Substitutions in a minibinder against an HPt domain-containing protein

The target was an HPt domain-containing protein from Saccharomycetales.

Target sequence: MSTDTKQETLENSELINWVIFSELLLMDEDEEGFAQSLITTFVEQALGIFKEMDELLSKSSEKNDANLTKLSNLGHYLKGSAAALGLHKIQEECERIQNYGAKISDGFEQSEAAKNVQDWFDCCANALTEAKKYFKESGNLLSDYFDEDFFATSDEPDAEKDTEEPEEAKPEAQS

Starting binder sequence: SSEKERELEEIERKAKYLRKKYREIYRIYEKVAEYARKYGPEEASEMADELLDLLEDIRKELRELAREARKLR

The two are predicted to dock like this:
């Protein structure tokens, strides 16, 4: 696919703020691959944050004000990183998570109906689903643009399906 | 003219300097934002936000320099 066609695809996409993203590409004039390195770092960080949010939203996690605030702070962090890359759809969903974690409604029916802490967690969960959708779509769009699979370098370690033994063989690590 | 050439060279020098600073400041932003995420101090979160504002200001200045260069061509 020609460079002009790839650029037009990005410019017309609703996933990317082309003004910001095109300015990042200018930073590559003196250092090839800078924008790609930022995207690589963002993908790694976003996957880690999504995992933390999933843990806070899981049934085994307490649904209290402290954990809701943790969701808000994670939303704030990912919102800033997404904004810096011009990923405005991810940015918008992260802002929703930030606001819902602070018990701030936004005109959507679910958030206007929220009454208890669990309701706010449910609002965060739905916004997280949207954030993950836009993250996948944006990463695929950028992977096509750069002819690079940004998800291949972000394979998660298998951190979730350990047995509960502490690395199975470190029982003697008692103080 | 040689004065226009000198002005264009100065604009390009400043643009190159600003692009280098943008890249350096972005790496600082990444570290500060990660620290704020892990440890949660409000001051670090505010500093991360300020660094994002600074990055935006640098982009705006680079845009201004590009416009000045176009007027001289």
């Amino acid at each position: 696919m020609s460079t002009d066609t790839k650029q037009e695809t990005l410019e017309n996409s609703e996933l990317i703020n082309w003004v910001i993203f095109s300015e990042l590409l200018l930073m590559d004039e003196d250092e090839e691959g800078f924008a790609q390195s930022l995207i690589t770092t963002f993908v790694e960080q976003a996957l880690g944050i999504f995992k933390e949010m999933d843990e806070l939203l899981s049934k085994s996690s307490e649904k209290n004000d402290a954990n809701l605030t943790k969701l808000s702070n994670l939303g704030h962090y990912l919102k800033g990183s997404a904004a810096a890359l011009g990923l405005h759809k991810i940015q918008e969903e992260c802002e929703r998570i930030q606001n819902y974690g602070a018990k701030i409604s936004d005109g959507f029916e679910q958030s206007e109906a929220a009454k208890n802490v669990q309701d706010w967690f449910d609002c965060c969960a739905n916004a997280l689903t949207e954030a993950k959708k836009y993250f996948k779509e944006s990463g695929n769009l950028l992977s096509d643009y750069f002819d690079e699979d940004f998800f291949a370098t972000s394979d998660e370690p298998d951190a979730e399906k350990d047995t509960e033994e502490p690395e199975e063989a470190k029982p003697e690590a008692q103080s | 003219s040689s004065e226009k050439e000198r002005e264009l060279e100065e604009i390009e020098r400043k643009a190159k300097y600003l692009r280098k600073k943008y890249r350096e400041i972005y790496r600082i932003y990444e570290k500060v934002a990660e620290y704020a995420r892990k440890y949660g101090p409000e001051e670090a979160s505010e500093m991360a936000d300020e660094l994002l504002d600074l990055l935006e200001d640098i982009r705006k200045e680079l845009r201004e320099l590009a416009r000045e260069a176009r007027k001289l061509r």

All structures and changes in binding described here were predictions, not measurements.

1. Arg23→Ser/Asp49→Glu was predicted to bind far worse than the starting design. In the binder's first helix, Arg23 had formed salt bridges with target Asp30 and Glu31, hydrogen-bonded to the Met27 backbone and rested against Phe34. In its second helix, Asp49 had hydrogen-bonded to target His76. The variant could not be placed reliably, possibly because serine lacks arginine's reach and charge.

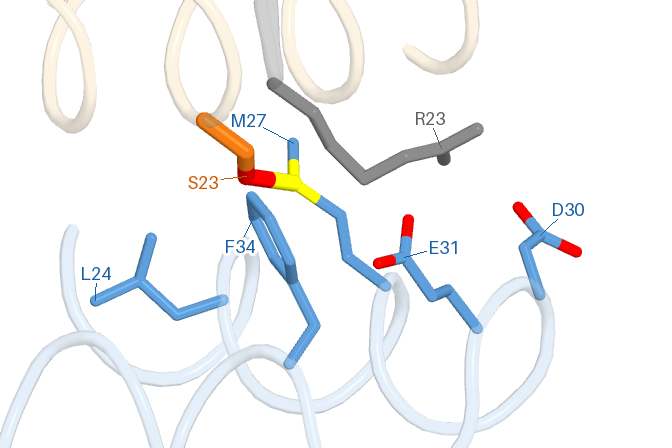
Arg23→Ser near target Met27, Asp30, Glu31 and Phe34, with the old side chain gray, the new one orange and target residues blue. Dashes in these pictures mark polar contacts in a single prediction; only those that persist from model to model count as bonds in the text.

2. The calculation disfavored Tyr22→Ala/Tyr29→Ile, both in the first helix. Tyr22 had covered target Leu24, Met27 and Phe34, whereas alanine reached only Met27. Isoleucine gave up Tyr29's hydrogen bonds to target Ser81 for a nonpolar contact with Ala84. Binder Arg23 and Arg27 also lost hydrogen bonds, and neither substitution could be singled out.

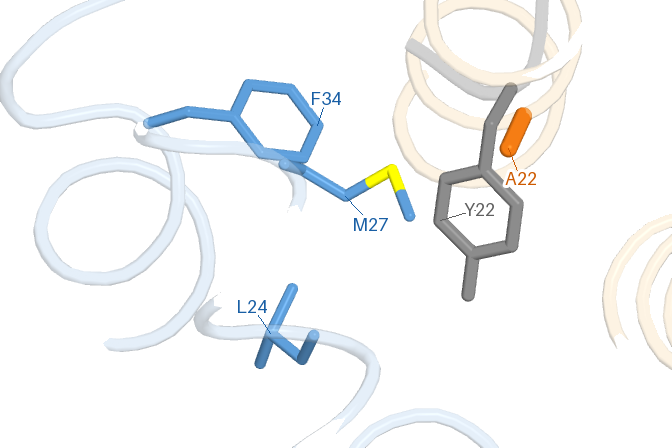
Tyr22→Ala near target Leu24, Met27 and Phe34.

3. Tyr26→Val/Arg27→Tyr was predicted to bind worse. The shorter valine kept Tyr26's contacts with target Phe34 and Leu38 but missed Ala84. Next to it, Arg27 had hydrogen-bonded to target Ser37, while tyrosine found no lasting partner. Either loss could have contributed.

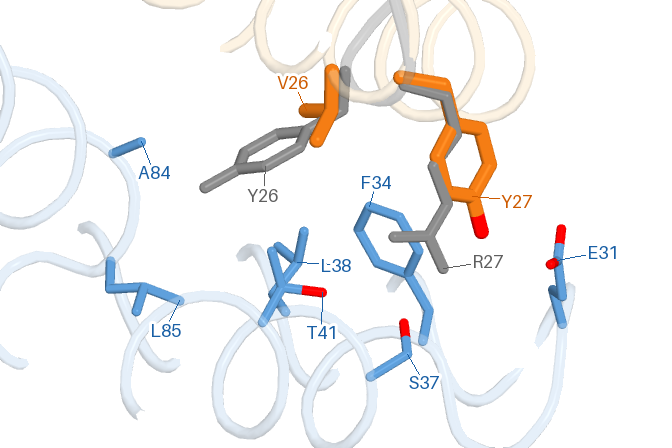
Tyr26→Val/Arg27→Tyr near target Phe34, Ser37, Leu38 and Ala84.

4. Arg19→Ala/Arg23→Gln was strongly disfavored by the calculation, which produced no dependable binding arrangement. Both arginines had touched target Met27 and paired with Asp30, and Arg23 also with Glu31. Removing both positive charges facing this acidic loop may have cost the binder an anchor.

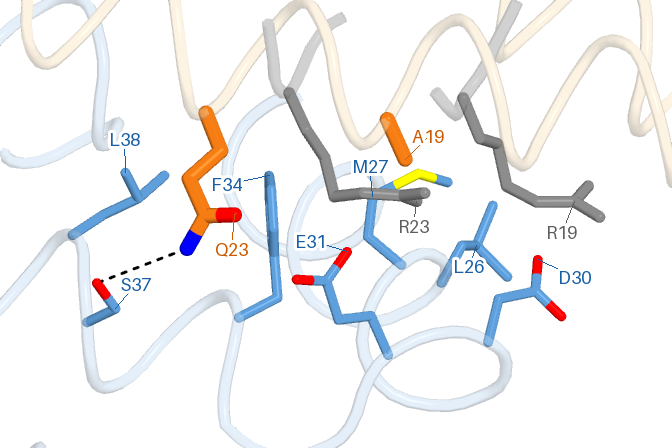
Arg19→Ala/Arg23→Gln near target Met27, Asp30 and Glu31.

5. Glu30→Leu/Ala33→Asn was predicted to bind better and became the best design so far. Further along the first helix, Glu30 had only grazed target Leu38 and Thr41, whereas leucine settled against Thr41. Ala33 had lain against target Tyr77, and asparagine hydrogen-bonded to that residue's backbone and to Ser81. Removing a charge beside a largely nonpolar surface and adding a compact hydrogen-bonding group could each have helped.

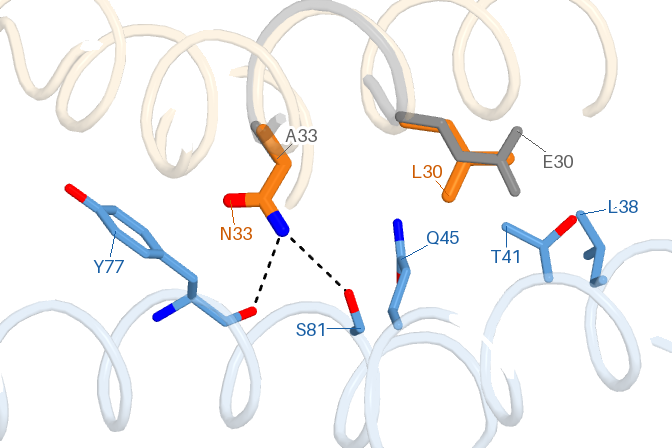
Glu30→Leu/Ala33→Asn near target Leu38, Thr41, Tyr77 and Ser81.

6. Tyr22→Arg/Ser45→Tyr was predicted to bind far worse than the best design so far, and its position on the target was uncertain. Arginine introduced a charge where Tyr22 had met nonpolar target Leu24 and Met27. In the second helix, a bulky ring replaced a serine that had skimmed target His76 and Tyr77. Either might have been hard to accommodate.

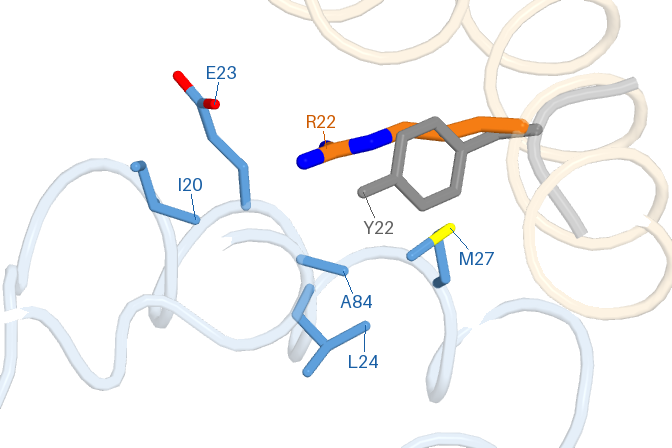
Tyr22→Arg near target Glu23, Leu24 and Met27.

7. The calculation favored Tyr22→Ala/Lys31→Glu, which was carried forward with the substitutions of variant 5. Alanine kept target Met27 but lost Leu24, and binder position 31 made no persistent contact before or after. Binder Tyr26 gained contact with target Met27 and a hydrogen bond to the Ala84 backbone, and Tyr29 gained one to the Gly80 backbone, although Asn33 lost its bond to Ser81. The smaller residue may have let the helix settle closer, but it had also appeared in the disfavored variant 2, so any benefit depended on context or came from Lys31→Glu.

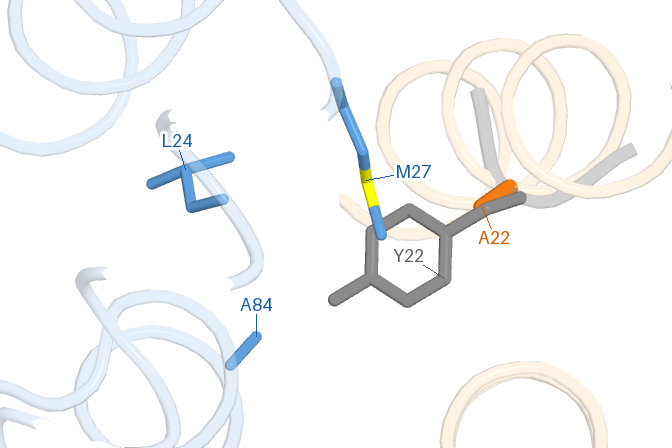
Tyr22→Ala near target Leu24, Met27 and Ala84.

8. Glu42→Gly/Ser45→Gln, in the second helix, was predicted to bind about as well as the best design so far, which was retained. Position 42 stayed clear of the target. Glutamine reached further than serine, lying against target His76 and Tyr77 and hydrogen-bonding to His76. Binder Arg59 lost its bond to the target Ala84 backbone, perhaps offsetting the gain.

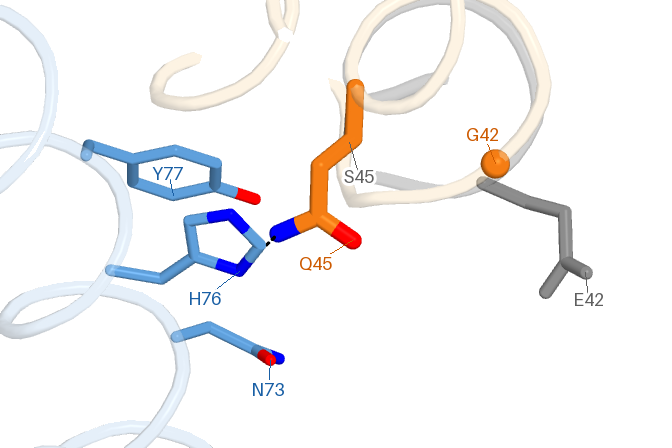
Glu42→Gly/Ser45→Gln near target Asn73, His76 and Tyr77.

9. The calculation neither favored nor disfavored Glu7→Met/Tyr29→Ile, and it was not adopted. Position 7 lay outside the interface. Isoleucine exchanged Tyr29's hydrogen bonds to the target Gly80 and Ser81 backbone for contact with Ala84. Binder Tyr26 lost its hydrogen bond, but Leu30 reached target Phe42 and Asn33 regained target Ser81, suggesting that neighbors could compensate in this background.

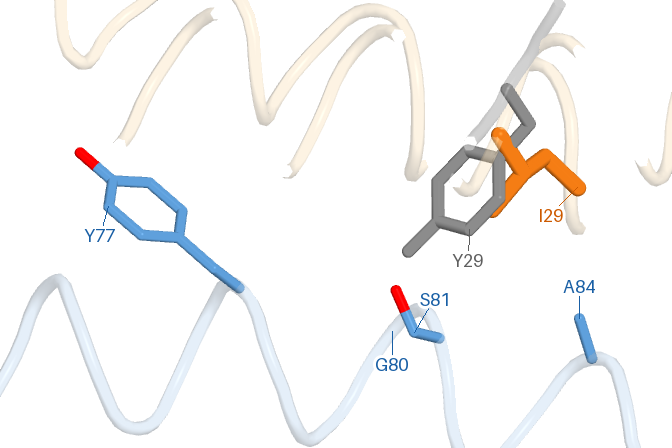
Tyr29→Ile near target Gly80, Ser81 and Ala84.

10. Predicted binding was far worse with Tyr26→Gln/Asp49→Phe. Tyr26 had filled a hydrophobic patch formed by target Leu24, Met27, Phe34, Leu38 and Ala84. Glutamine preserved the hydrogen bond to the Ala84 backbone but otherwise met only Leu38. Phenylalanine traded Asp49's bond to target His76 for contact with His76 and Tyr77. Uncovering the patch was a plausible cause, though it was not tested alone.

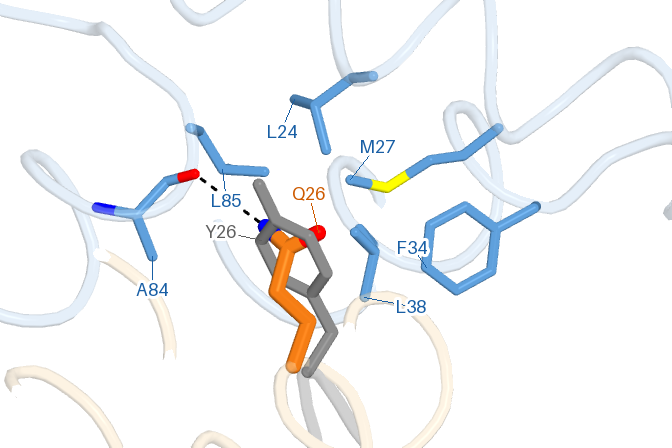
Tyr26→Gln near target Leu24, Met27, Phe34, Leu38 and Ala84.

11. Ala22→Met/Leu30→Met left predicted binding essentially unchanged and was set aside. Met22 touched target Met27 as alanine had, while binder Tyr26 lost that contact. Met30 kept target Thr41 and exchanged Leu38 for Phe42 and Ser81. Both sites appeared to accept a flexible nonpolar side chain.

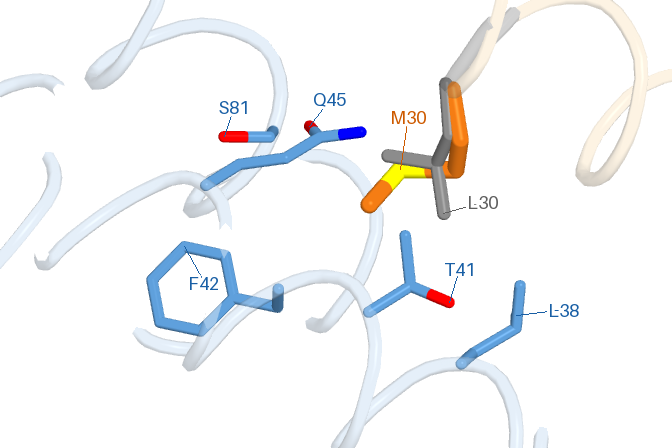
Leu30→Met near target Leu38, Thr41, Phe42 and Ser81.

12. Val32→Ala/Asn33→Tyr was disfavored by the calculation. Neither residue at position 32 engaged the target. Tyr33 still lay against target Tyr77 but lacked asparagine's hydrogen bond to its backbone, and binder Tyr29 lost its bond to target Gly80. The ring may have been too large for this close approach.

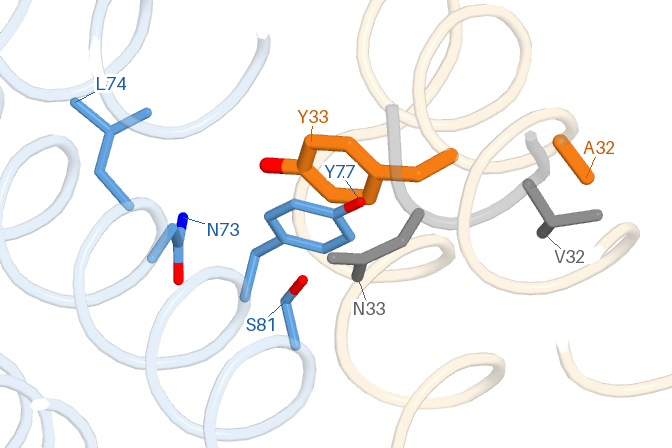
Val32→Ala/Asn33→Tyr near target Leu74, Tyr77 and Ser81.

13. The variant Leu30→Lys/Arg37→Ala was predicted to bind far worse. Lysine retained target Thr41 but lost Leu38 and a main-chain hydrogen bond to Gln45. Arg37, near the end of the first helix, had stretched across target Ile49, Leu74 and Tyr77 and formed a salt bridge with Glu52, and alanine kept none of this. Both the lost arginine and the new charge at position 30 may have mattered.

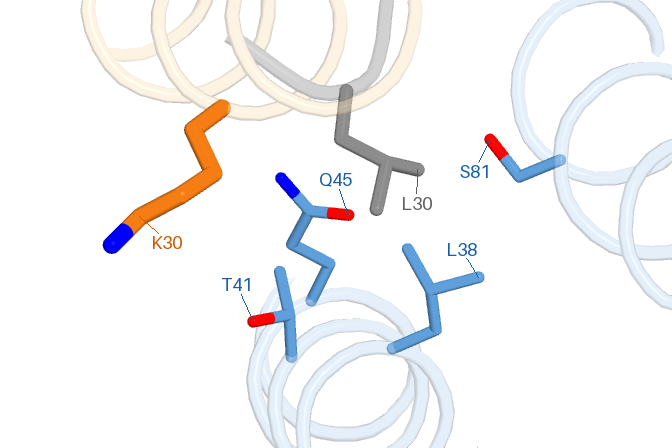
Leu30→Lys near target Leu38, Thr41 and Gln45.

14. Arg23→Met/Pro41→Gln made little difference to predicted binding and was not kept. Position 41 remained away from the target. Methionine lost the salt bridge to target Glu31 but lay against Met27, Asp30 and Phe34. Alongside variants 1 and 4, this suggested that a long nonpolar segment mattered more than charge at position 23, at least with binder Arg19 and Arg27 present.

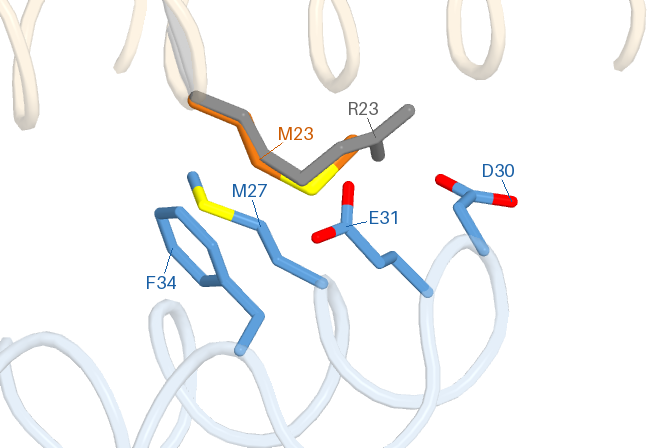
Arg23→Met near target Met27, Asp30, Glu31 and Phe34.

15. The calculation strongly disfavored Arg27→Thr/Arg37→Lys. Arg27 had paired with target Glu31 and leaned on Phe34, which threonine only brushed. Lysine preserved Arg37's charge yet lost target Ile49, Glu52 and Leu74 and scarcely reached Tyr77. Arginine's length and flat guanidinium group therefore seemed important for these contacts, although the outcome reflected both substitutions.

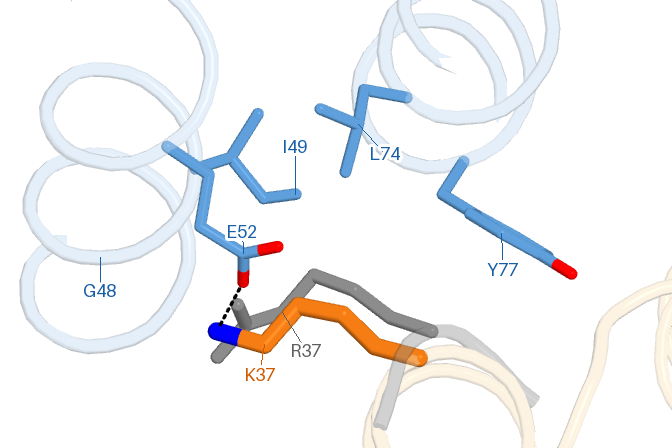
Arg37→Lys near target Ile49, Glu52, Leu74 and Tyr77.

16. Tyr26→Phe/Arg59→Gln was predicted to bind worse. Phenylalanine still covered most of the hydrophobic patch but had no hydroxyl for the target Ala84 backbone. In the second helix, Gln59 lost arginine's bond to that same backbone and its salt bridge with target Glu23, hydrogen-bonding to Asn17 instead. The binder shifted on the target, suggesting that these polar links had helped hold it in place.

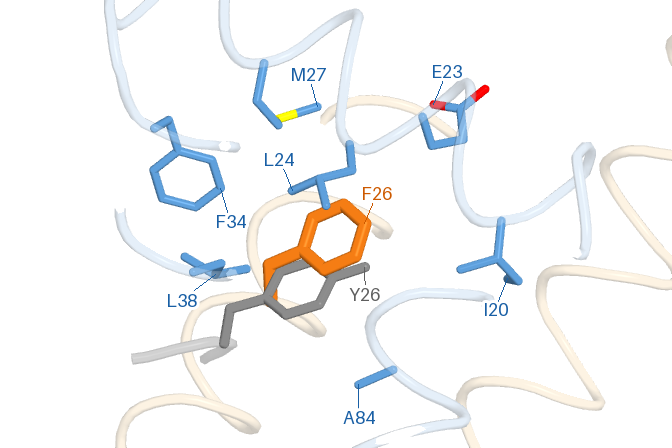
Tyr26→Phe near target Leu24, Met27, Phe34, Leu38 and Ala84.

17. Lys16→Leu/Glu34→Arg, both in the first helix, was strongly disfavored by the calculation. Lys16 had touched target Asp30 and Glu34 had touched target Gln45, while their replacements made only glancing contact. Binder Arg37 also lost target Leu74. Altered charge may have contributed, but these modest contact changes did not explain so large a drop.

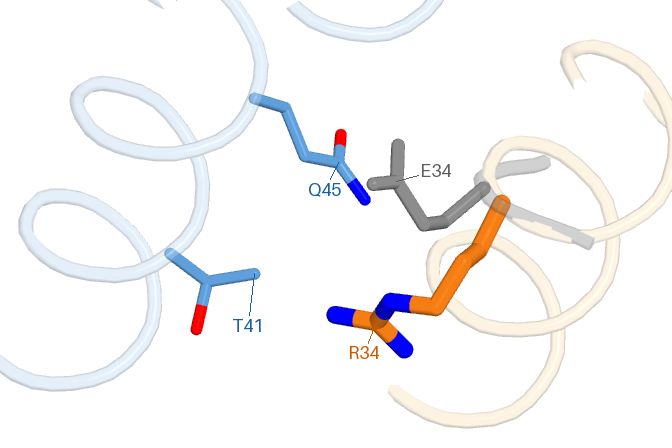
Glu34→Arg near target Thr41 and Gln45.

The best design overall was variant 7, which carried Tyr22→Ala/Glu30→Leu/Lys31→Glu/Ala33→Asn. It was predicted to bind better than the starting design, with a confidently modelled interface.

Final binder sequence: SSEKERELEEIERKAKYLRKKAREIYRIYLEVNEYARKYGPEEASEMADELLDLLEDIRKELRELAREARKLR

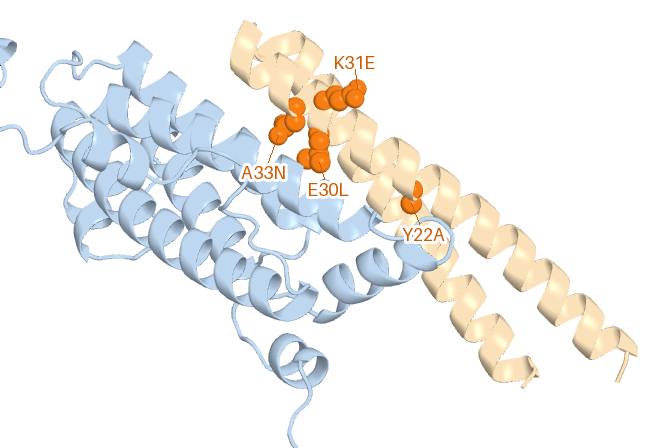
The final complex, with the target pale blue, the binder pale orange and side chains that differ from the start shown as orange spheres.

Because substitutions came in pairs, the preferences of single positions remained inferences. The predictions favored an interface carried mainly by the binder's first helix, with Tyr26 covering target Leu24, Met27, Phe34 and Leu38 and hydrogen-bonding to the Ala84 backbone. Around it, they favored alanine or methionine at binder position 22, leucine or methionine at 30, and a compact polar asparagine at 33 against target Tyr77. Tyrosine or isoleucine served at binder position 29 in the final background.

At the edges, the predictions favored binder Arg37 spanning target Ile49, Leu74 and Tyr77 to reach Glu52. They also favored basic residues at binder positions 16, 19 and 27 facing the acidic loop at target Asp30 and Glu31, with arginine or methionine at binder position 23. From the second helix, binder Arg59 paired with target Glu23 and binder Asp49 with target His76.

Changes to avoid, judging from the disfavored variants, were removing the ring or hydroxyl of binder Tyr26, replacing Arg27, Arg37 or Arg59, and placing serine or glutamine at 23. The same caution applied to positive charge at binder positions 22, 30 or 34 and to bulky rings at 33, 45 or 49.